The target is a bacterial DUF4250 domain-containing protein.

Target sequence: MNREDVINMDANLLVSIMNMKLRDNYDSLQSLCYDLDLKEEDIVHRCKSIGYEYNKLHNQFKAF

Starting minibinder sequence: SSIQELAEKLVIALNKIHPKAGLVLFNTAARPDLTEAQKREGVEKLKRVMADAPDQEKAGKLIGLLIKFNAETDPEKKKDILREMRSVVEN

Here is the predicted structure of the unmutated complex.
Amino acid sequence: MNREDVINMDANLLVSIMNMKLRDNYDSLQSLCYDLDLKEEDIVHRCKSIGYEYNKLHNQFKAF
Amino acid sequence: SSIQELAEKLVIALNKIHPKAGLVLFNTAARPDLTEAQKREGVEKLKRVMADAPDQEKAGKLIGLLIKFNAETDPEKKKDILREMRSVVEN
Repeated sequence: MNREDVINMDANLLVSIMNMKLRDNYDSLQSLCYDLDLKEEDIVHRCKSIGYEYNKLHNQFKAF
Repeated sequence: SSIQELAEKLVIALNKIHPKAGLVLFNTAARPDLTEAQKREGVEKLKRVMADAPDQEKAGKLIGLLIKFNAETDPEKKKDILREMRSVVEN
């Protein structure tokens, strides 16, 4: 996954992939973005556009 | 590459040509804890969302490979099936 994928993929797919990675591989969104060279703000914006916000307590994007 | 990584590459490739099918396949191929009923439901959902796909031969191959993937228990053979599915999508 790269920065272009974050911008262009279906936002529901993006939420699903991010939550899988946060559950299985990363303890924070910040560490995920650092390791994969992704822009946190782009991910947050895309997920928010479909009603999801990053919840630090659960380390997951949650519907709001 | 893990099953999860190969499934991610496959669904990103499929999302470029059929976004709804890409999401369905992610929820079927990247989920390790599915029941047999959930696996069957995933196959039926993929059939429904791909009913309008312009390349029905490719759609049939993908559905057949998903059924094979669901039946396979050897992790290395499961990875090979995901690579084959990606080849079908990309070629």

Nothing here is measured: every structure and every outcome is a prediction.

The first variant changes K to E at position 9 in the binder's first helix, where the lysine has no steady target contact. Predicted binding is probably indistinguishable from that of the starting design, which remains the reference. The glutamate also finds no partner, so charge here seems to matter little.

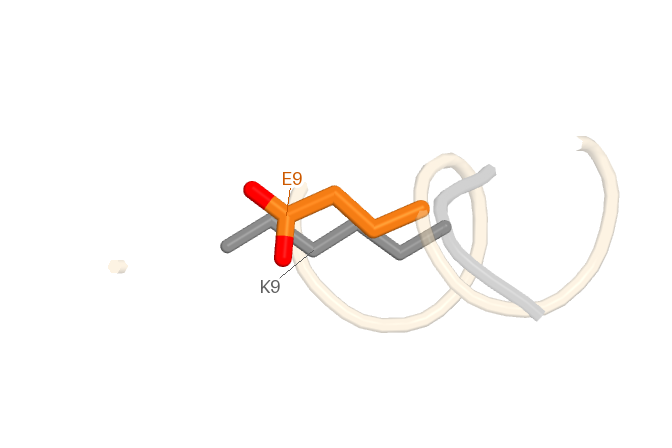
K to E at position 9, with the old side chain gray and the new one orange; target residues, blue in close-ups, are too distant to appear. In every panel, a dashed line is a polar contact in that particular model; the text counts only contacts that most of the models share.

Next comes G to A at position 22 in the second helix, where the glycine grazes target L13. Predicted affinity rises sharply, and this variant becomes the reference. Alanine also only grazes L13, so the gain may come from steadying the helix, which alanine generally does better than glycine.

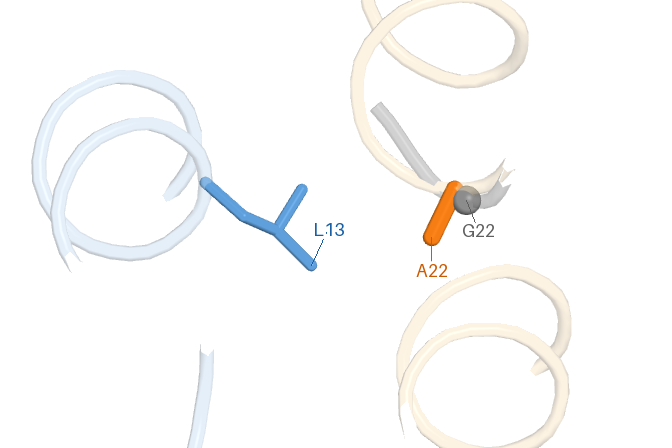
G to A at position 22, beside target L13.

F to V at position 26 replaces a second-helix ring that rests against target L13, S16, I17 and M20. We'd expect binding to be far weaker than the reference's. The variant cannot be placed reliably on the target, perhaps because valine is too short to cover this largely hydrophobic patch.

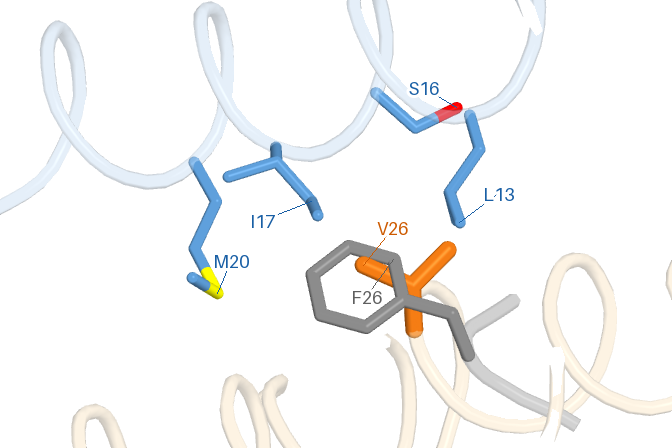
F to V at position 26, with target L13, S16, I17 and M20.

One variant pairs E to I at position 8 with L to H at position 23. Binder E8 touches target I17 and forms a salt bridge with K21, while binder L23 lies against target N12 and L13. The prediction is much looser binding, with no dependable pose. Losing either the charge pair or the leucine's packing could be responsible.

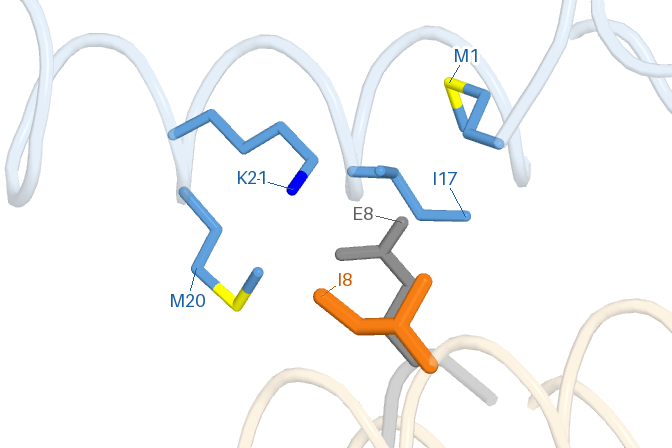
E to I at position 8, with target M1, I17, M20 and K21.

E to K at position 8 reverses the charge that meets target I17 and K21. Computed affinity falls steeply, and no convincing complex emerges. A lysine facing K21 probably turns attraction into repulsion.

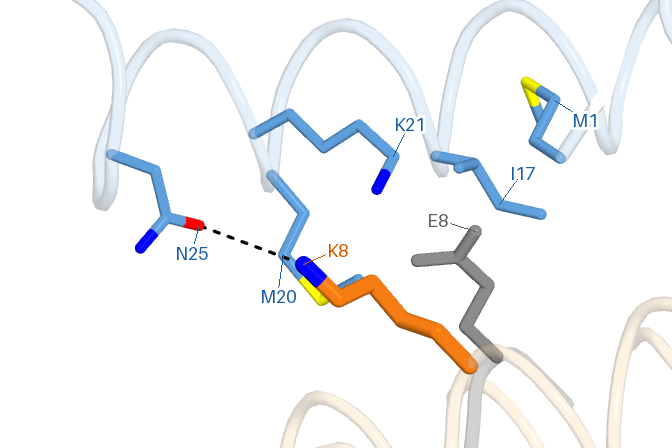
E to K at position 8, with target M1, I17, M20, K21 and N25.

R to D at position 31 alters a loop residue with no steady contact in the reference, though it sits near target R23 in the starting design. We'd expect stronger binding, and the substitution is carried forward. Aspartate only brushes R23, so the likely benefit is a more compatible charge nearby.

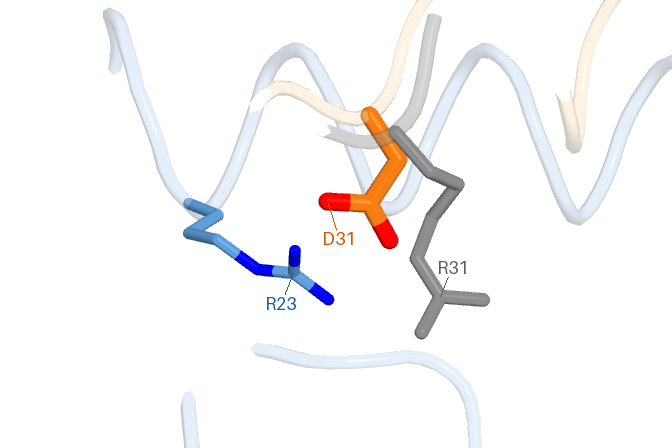
R to D at position 31, near target R23.

F to E at position 26 puts an acid where the ring covers target L13, S16, I17 and M20. This variant is modelled as far looser than the reference and has no reliable pose. Burying a charge against those mostly nonpolar residues is probably costly.

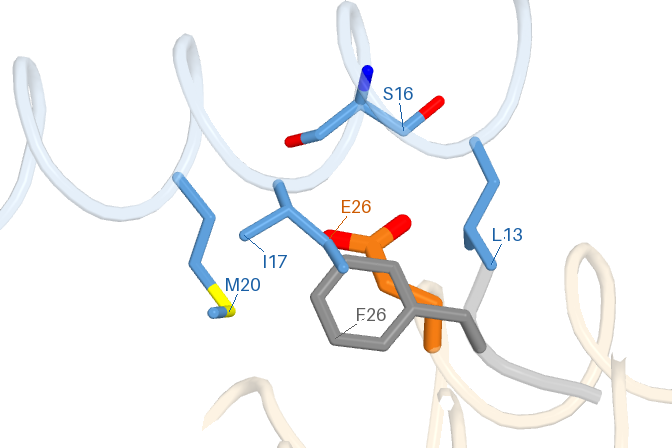
F to E at position 26, with target L13, S16, I17 and M20.

F to L at position 26 offers the same patch an aliphatic side chain. Predicted affinity drops a long way. Leucine reaches target L13, S16 and I17 but misses M20, and binder V11, I12 and N15 lose contacts too. Hydrophobicity alone appears insufficient without the ring's size and shape.

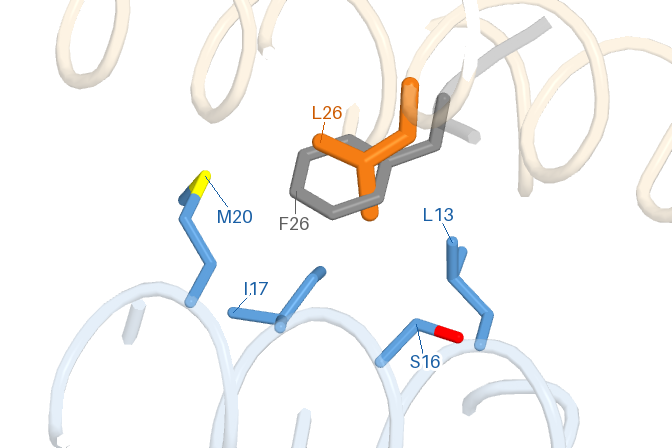
F to L at position 26, with target L13, S16, I17 and M20.

E to I at position 8 now comes alone. In the reference, the glutamate touches target I17, pairs with K21 and hydrogen-bonds to the backbone of M1. We'd expect much weaker binding. Isoleucine lies against target I17 and M20, and binder E5 takes over the salt bridge, while binder I12 loses target D5 and binder N27 loses its hydrogen bond to target S16. Nonpolar packing seems a poor replacement for the glutamate's polar links.

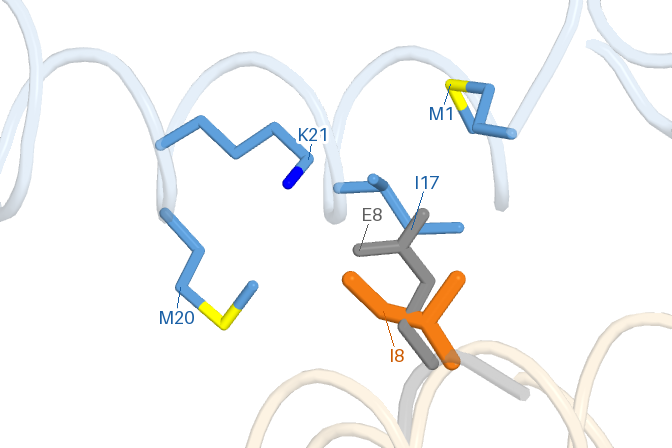
E to I at position 8, with target M1, I17, M20 and K21.

I to Y at position 12 enlarges a first-helix residue that sits against target D5 and M9. The variant is predicted to bind far more loosely. Tyrosine contacts target M1 and M9, but binder N15 loses its hold on target M9 and the D10 backbone. The ring may shift the binder, a cost that new salt bridges to target R23 do not repay.

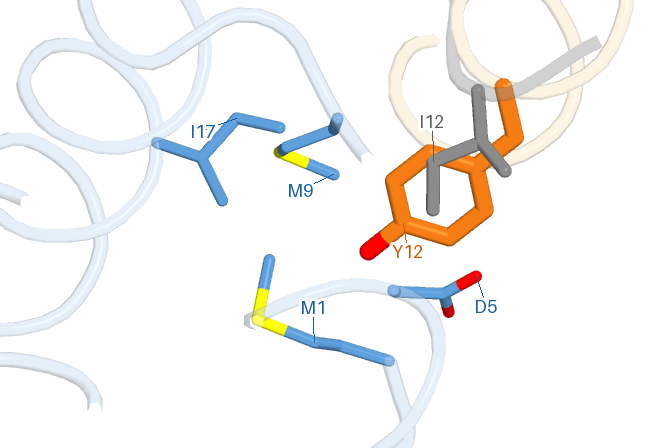
I to Y at position 12, with target M1, D5, M9 and I17.

A to W at position 22 introduces a large ring where alanine lightly touches target L13. Modelled affinity falls sharply, and the binder's placement becomes uncertain. There is probably room here for a methyl group but not for an indole.

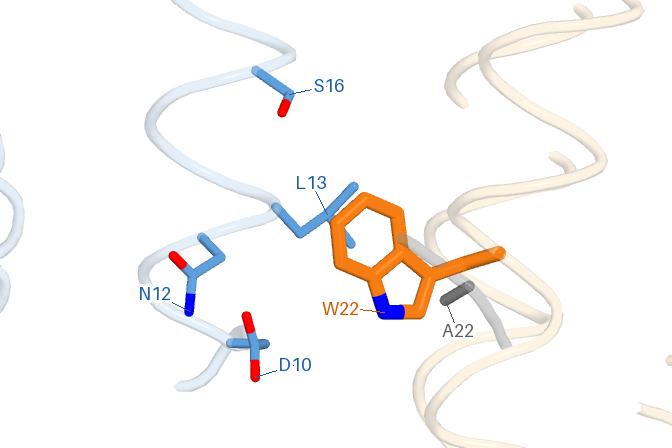
A to W at position 22, with target D10, N12, L13 and S16.

V to G at position 11 removes a first-helix side chain that presses on target L13. We'd expect binding to be stronger, and this variant becomes the reference. Glycine makes only a glancing contact with L13. The contacts do not explain the gain, though less bulk may let the helix settle more comfortably.

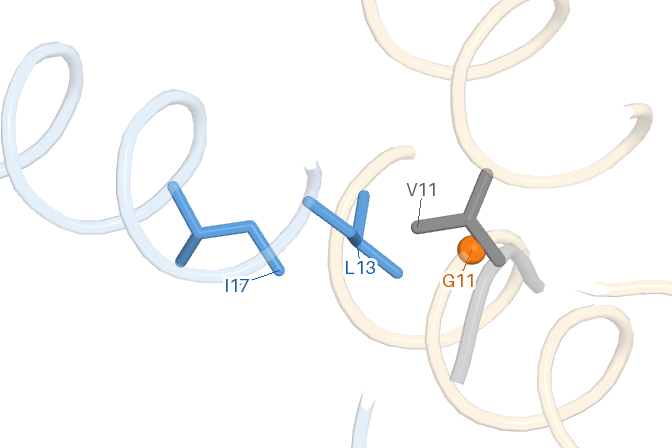
V to G at position 11, with target L13 and I17.

N to E at position 15 changes a first-helix amide that touches target M9 and L13 and hydrogen-bonds to the D10 backbone. Binding is predicted to be much looser. Glutamate keeps these contacts and also lies against D10, while binder D31 gains a salt bridge to target R23. Bringing a negative charge up to the acidic D10 is a plausible cause.

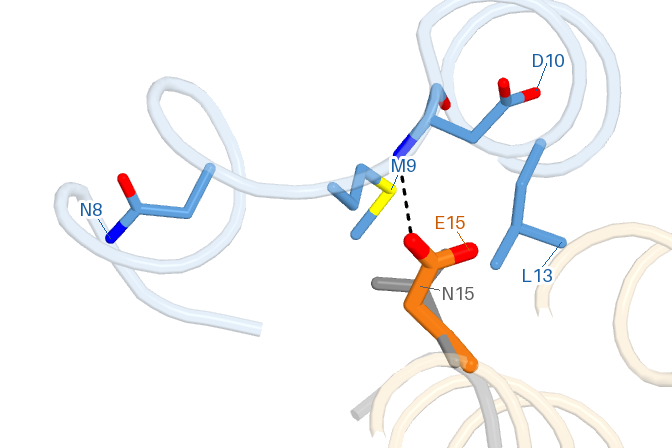
N to E at position 15, with target N8, M9, D10 and L13.

Q to V at position 4 arrives together with F to W at position 26. Binder Q4, in the first helix, leans on target M20, part of the patch under binder F26. Computed affinity falls. Valine scarcely reaches M20, whereas tryptophan covers the whole patch and adds a hydrogen bond to target S16. Either the shorter side chain or the bulkier ring could account for the loss.

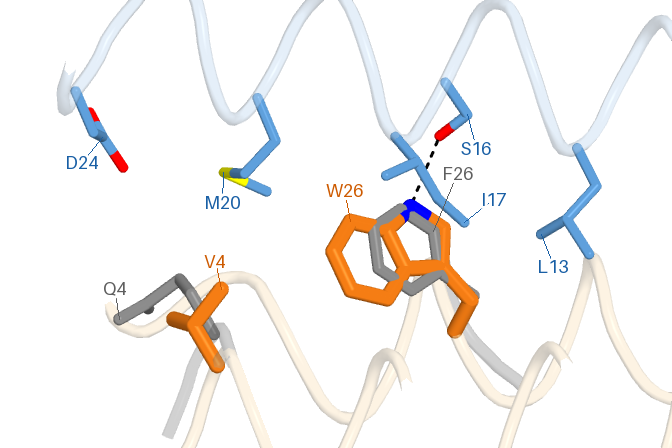
F to W at position 26 and Q to V at position 4, with target L13, S16, I17, M20 and D24.

I to Q at position 12 places a polar group where isoleucine now meets target M1, D5 and M9. We'd expect far weaker binding. Glutamine keeps M9 and hydrogen-bonds to D5, and binder D31 pairs with target R23, but binder N15 again loses target M9 and the D10 backbone. As with tyrosine, this suggests that isoleucine's shape helps keep N15 seated.

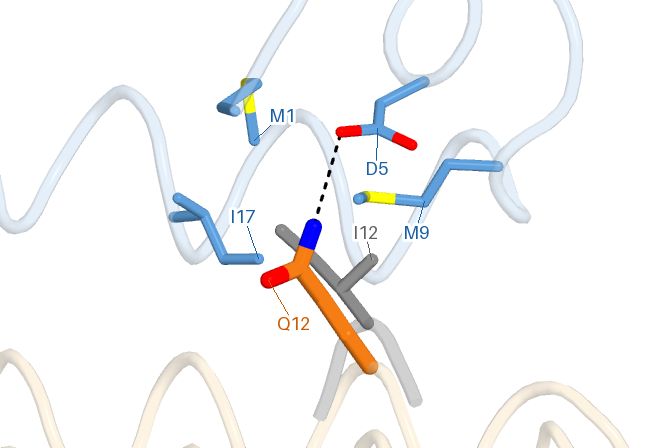
I to Q at position 12, with target M1, D5, M9 and I17.

Another variant combines E to D at position 5 in the first helix with L to V at position 25 in the second. Neither old residue contacts the target steadily. The prediction is tighter binding, and both substitutions join the reference. The new residues also lack steady contacts, which leaves the gain unexplained, and neither can be credited alone.

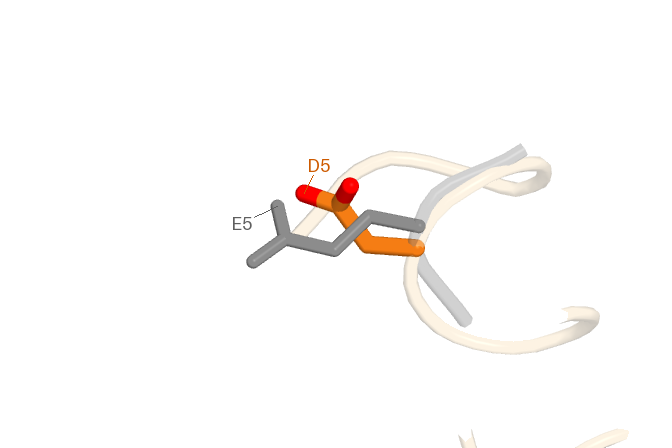
E to D at position 5, with no target residue near enough to be drawn.

L to M at position 23 exchanges a second-helix residue that rests on target N12. Predicted affinity drops steeply. Methionine still touches N12, so the contacts offer no explanation, although its flexible chain may fit less snugly than branched leucine.

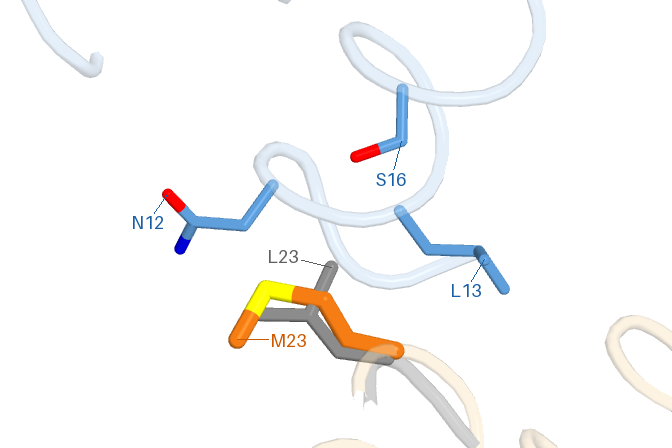
L to M at position 23, with target N12, L13 and S16.

G to Q at position 11 adds a long polar side chain where glycine skims target L13. We'd expect binding to be much weaker than the reference's. No trustworthy pose is found. Together with the preference for glycine over valine, this suggests that space beside L13 is limited.

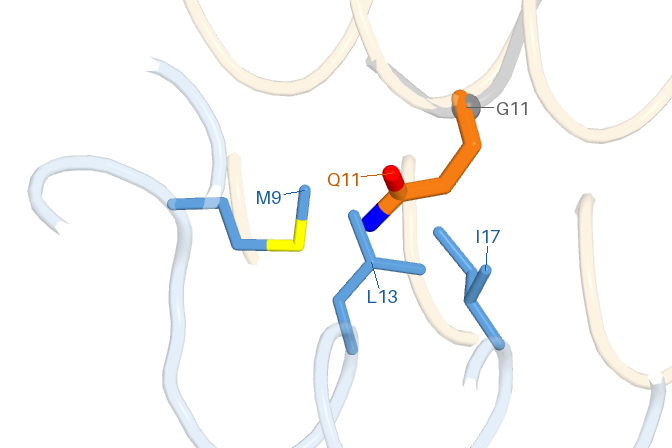
G to Q at position 11, laid onto the reference's pose, with target M9, L13 and I17.

The best design overall carries D5, G11, A22, V25 and D31 as its new residues. Its interface is modelled with confidence, and it is predicted to bind far more strongly than the starting design.

Final sequence: SSIQDLAEKLGIALNKIHPKAALVVFNTAADPDLTEAQKREGVEKLKRVMADAPDQEKAGKLIGLLIKFNAETDPEKKKDILREMRSVVEN

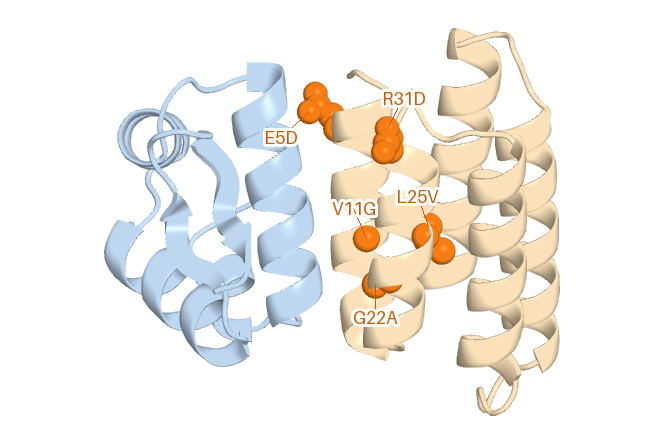
The whole final complex, with the target pale blue, the binder pale orange and the side chains that differ from the start as orange spheres.

Against this target, the predictions favor a phenylalanine at binder position 26, spanning target L13, S16, I17 and M20. Along the first helix, they favor glutamate at 8 for target K21 and the M1 backbone, isoleucine at 12 against target M1, D5 and M9, and neutral asparagine at 15 for the target's D10 backbone. Leucine is preferred at 23, beside target N12. Binder Q4, P19 and N27 complete the modelled interface, though none is varied alone.

Near target L13, the predictions favor small residues, with glycine at binder position 11 and alanine at 22. Near target R23, they prefer aspartate to arginine at 31, and binder D5 and V25 are supported only as a pair. They argue against bulk at 11 or 22, a smaller or charged residue at 26, losing the acid at 8, adding one at 15, tyrosine or glutamine at 12, and methionine at 23.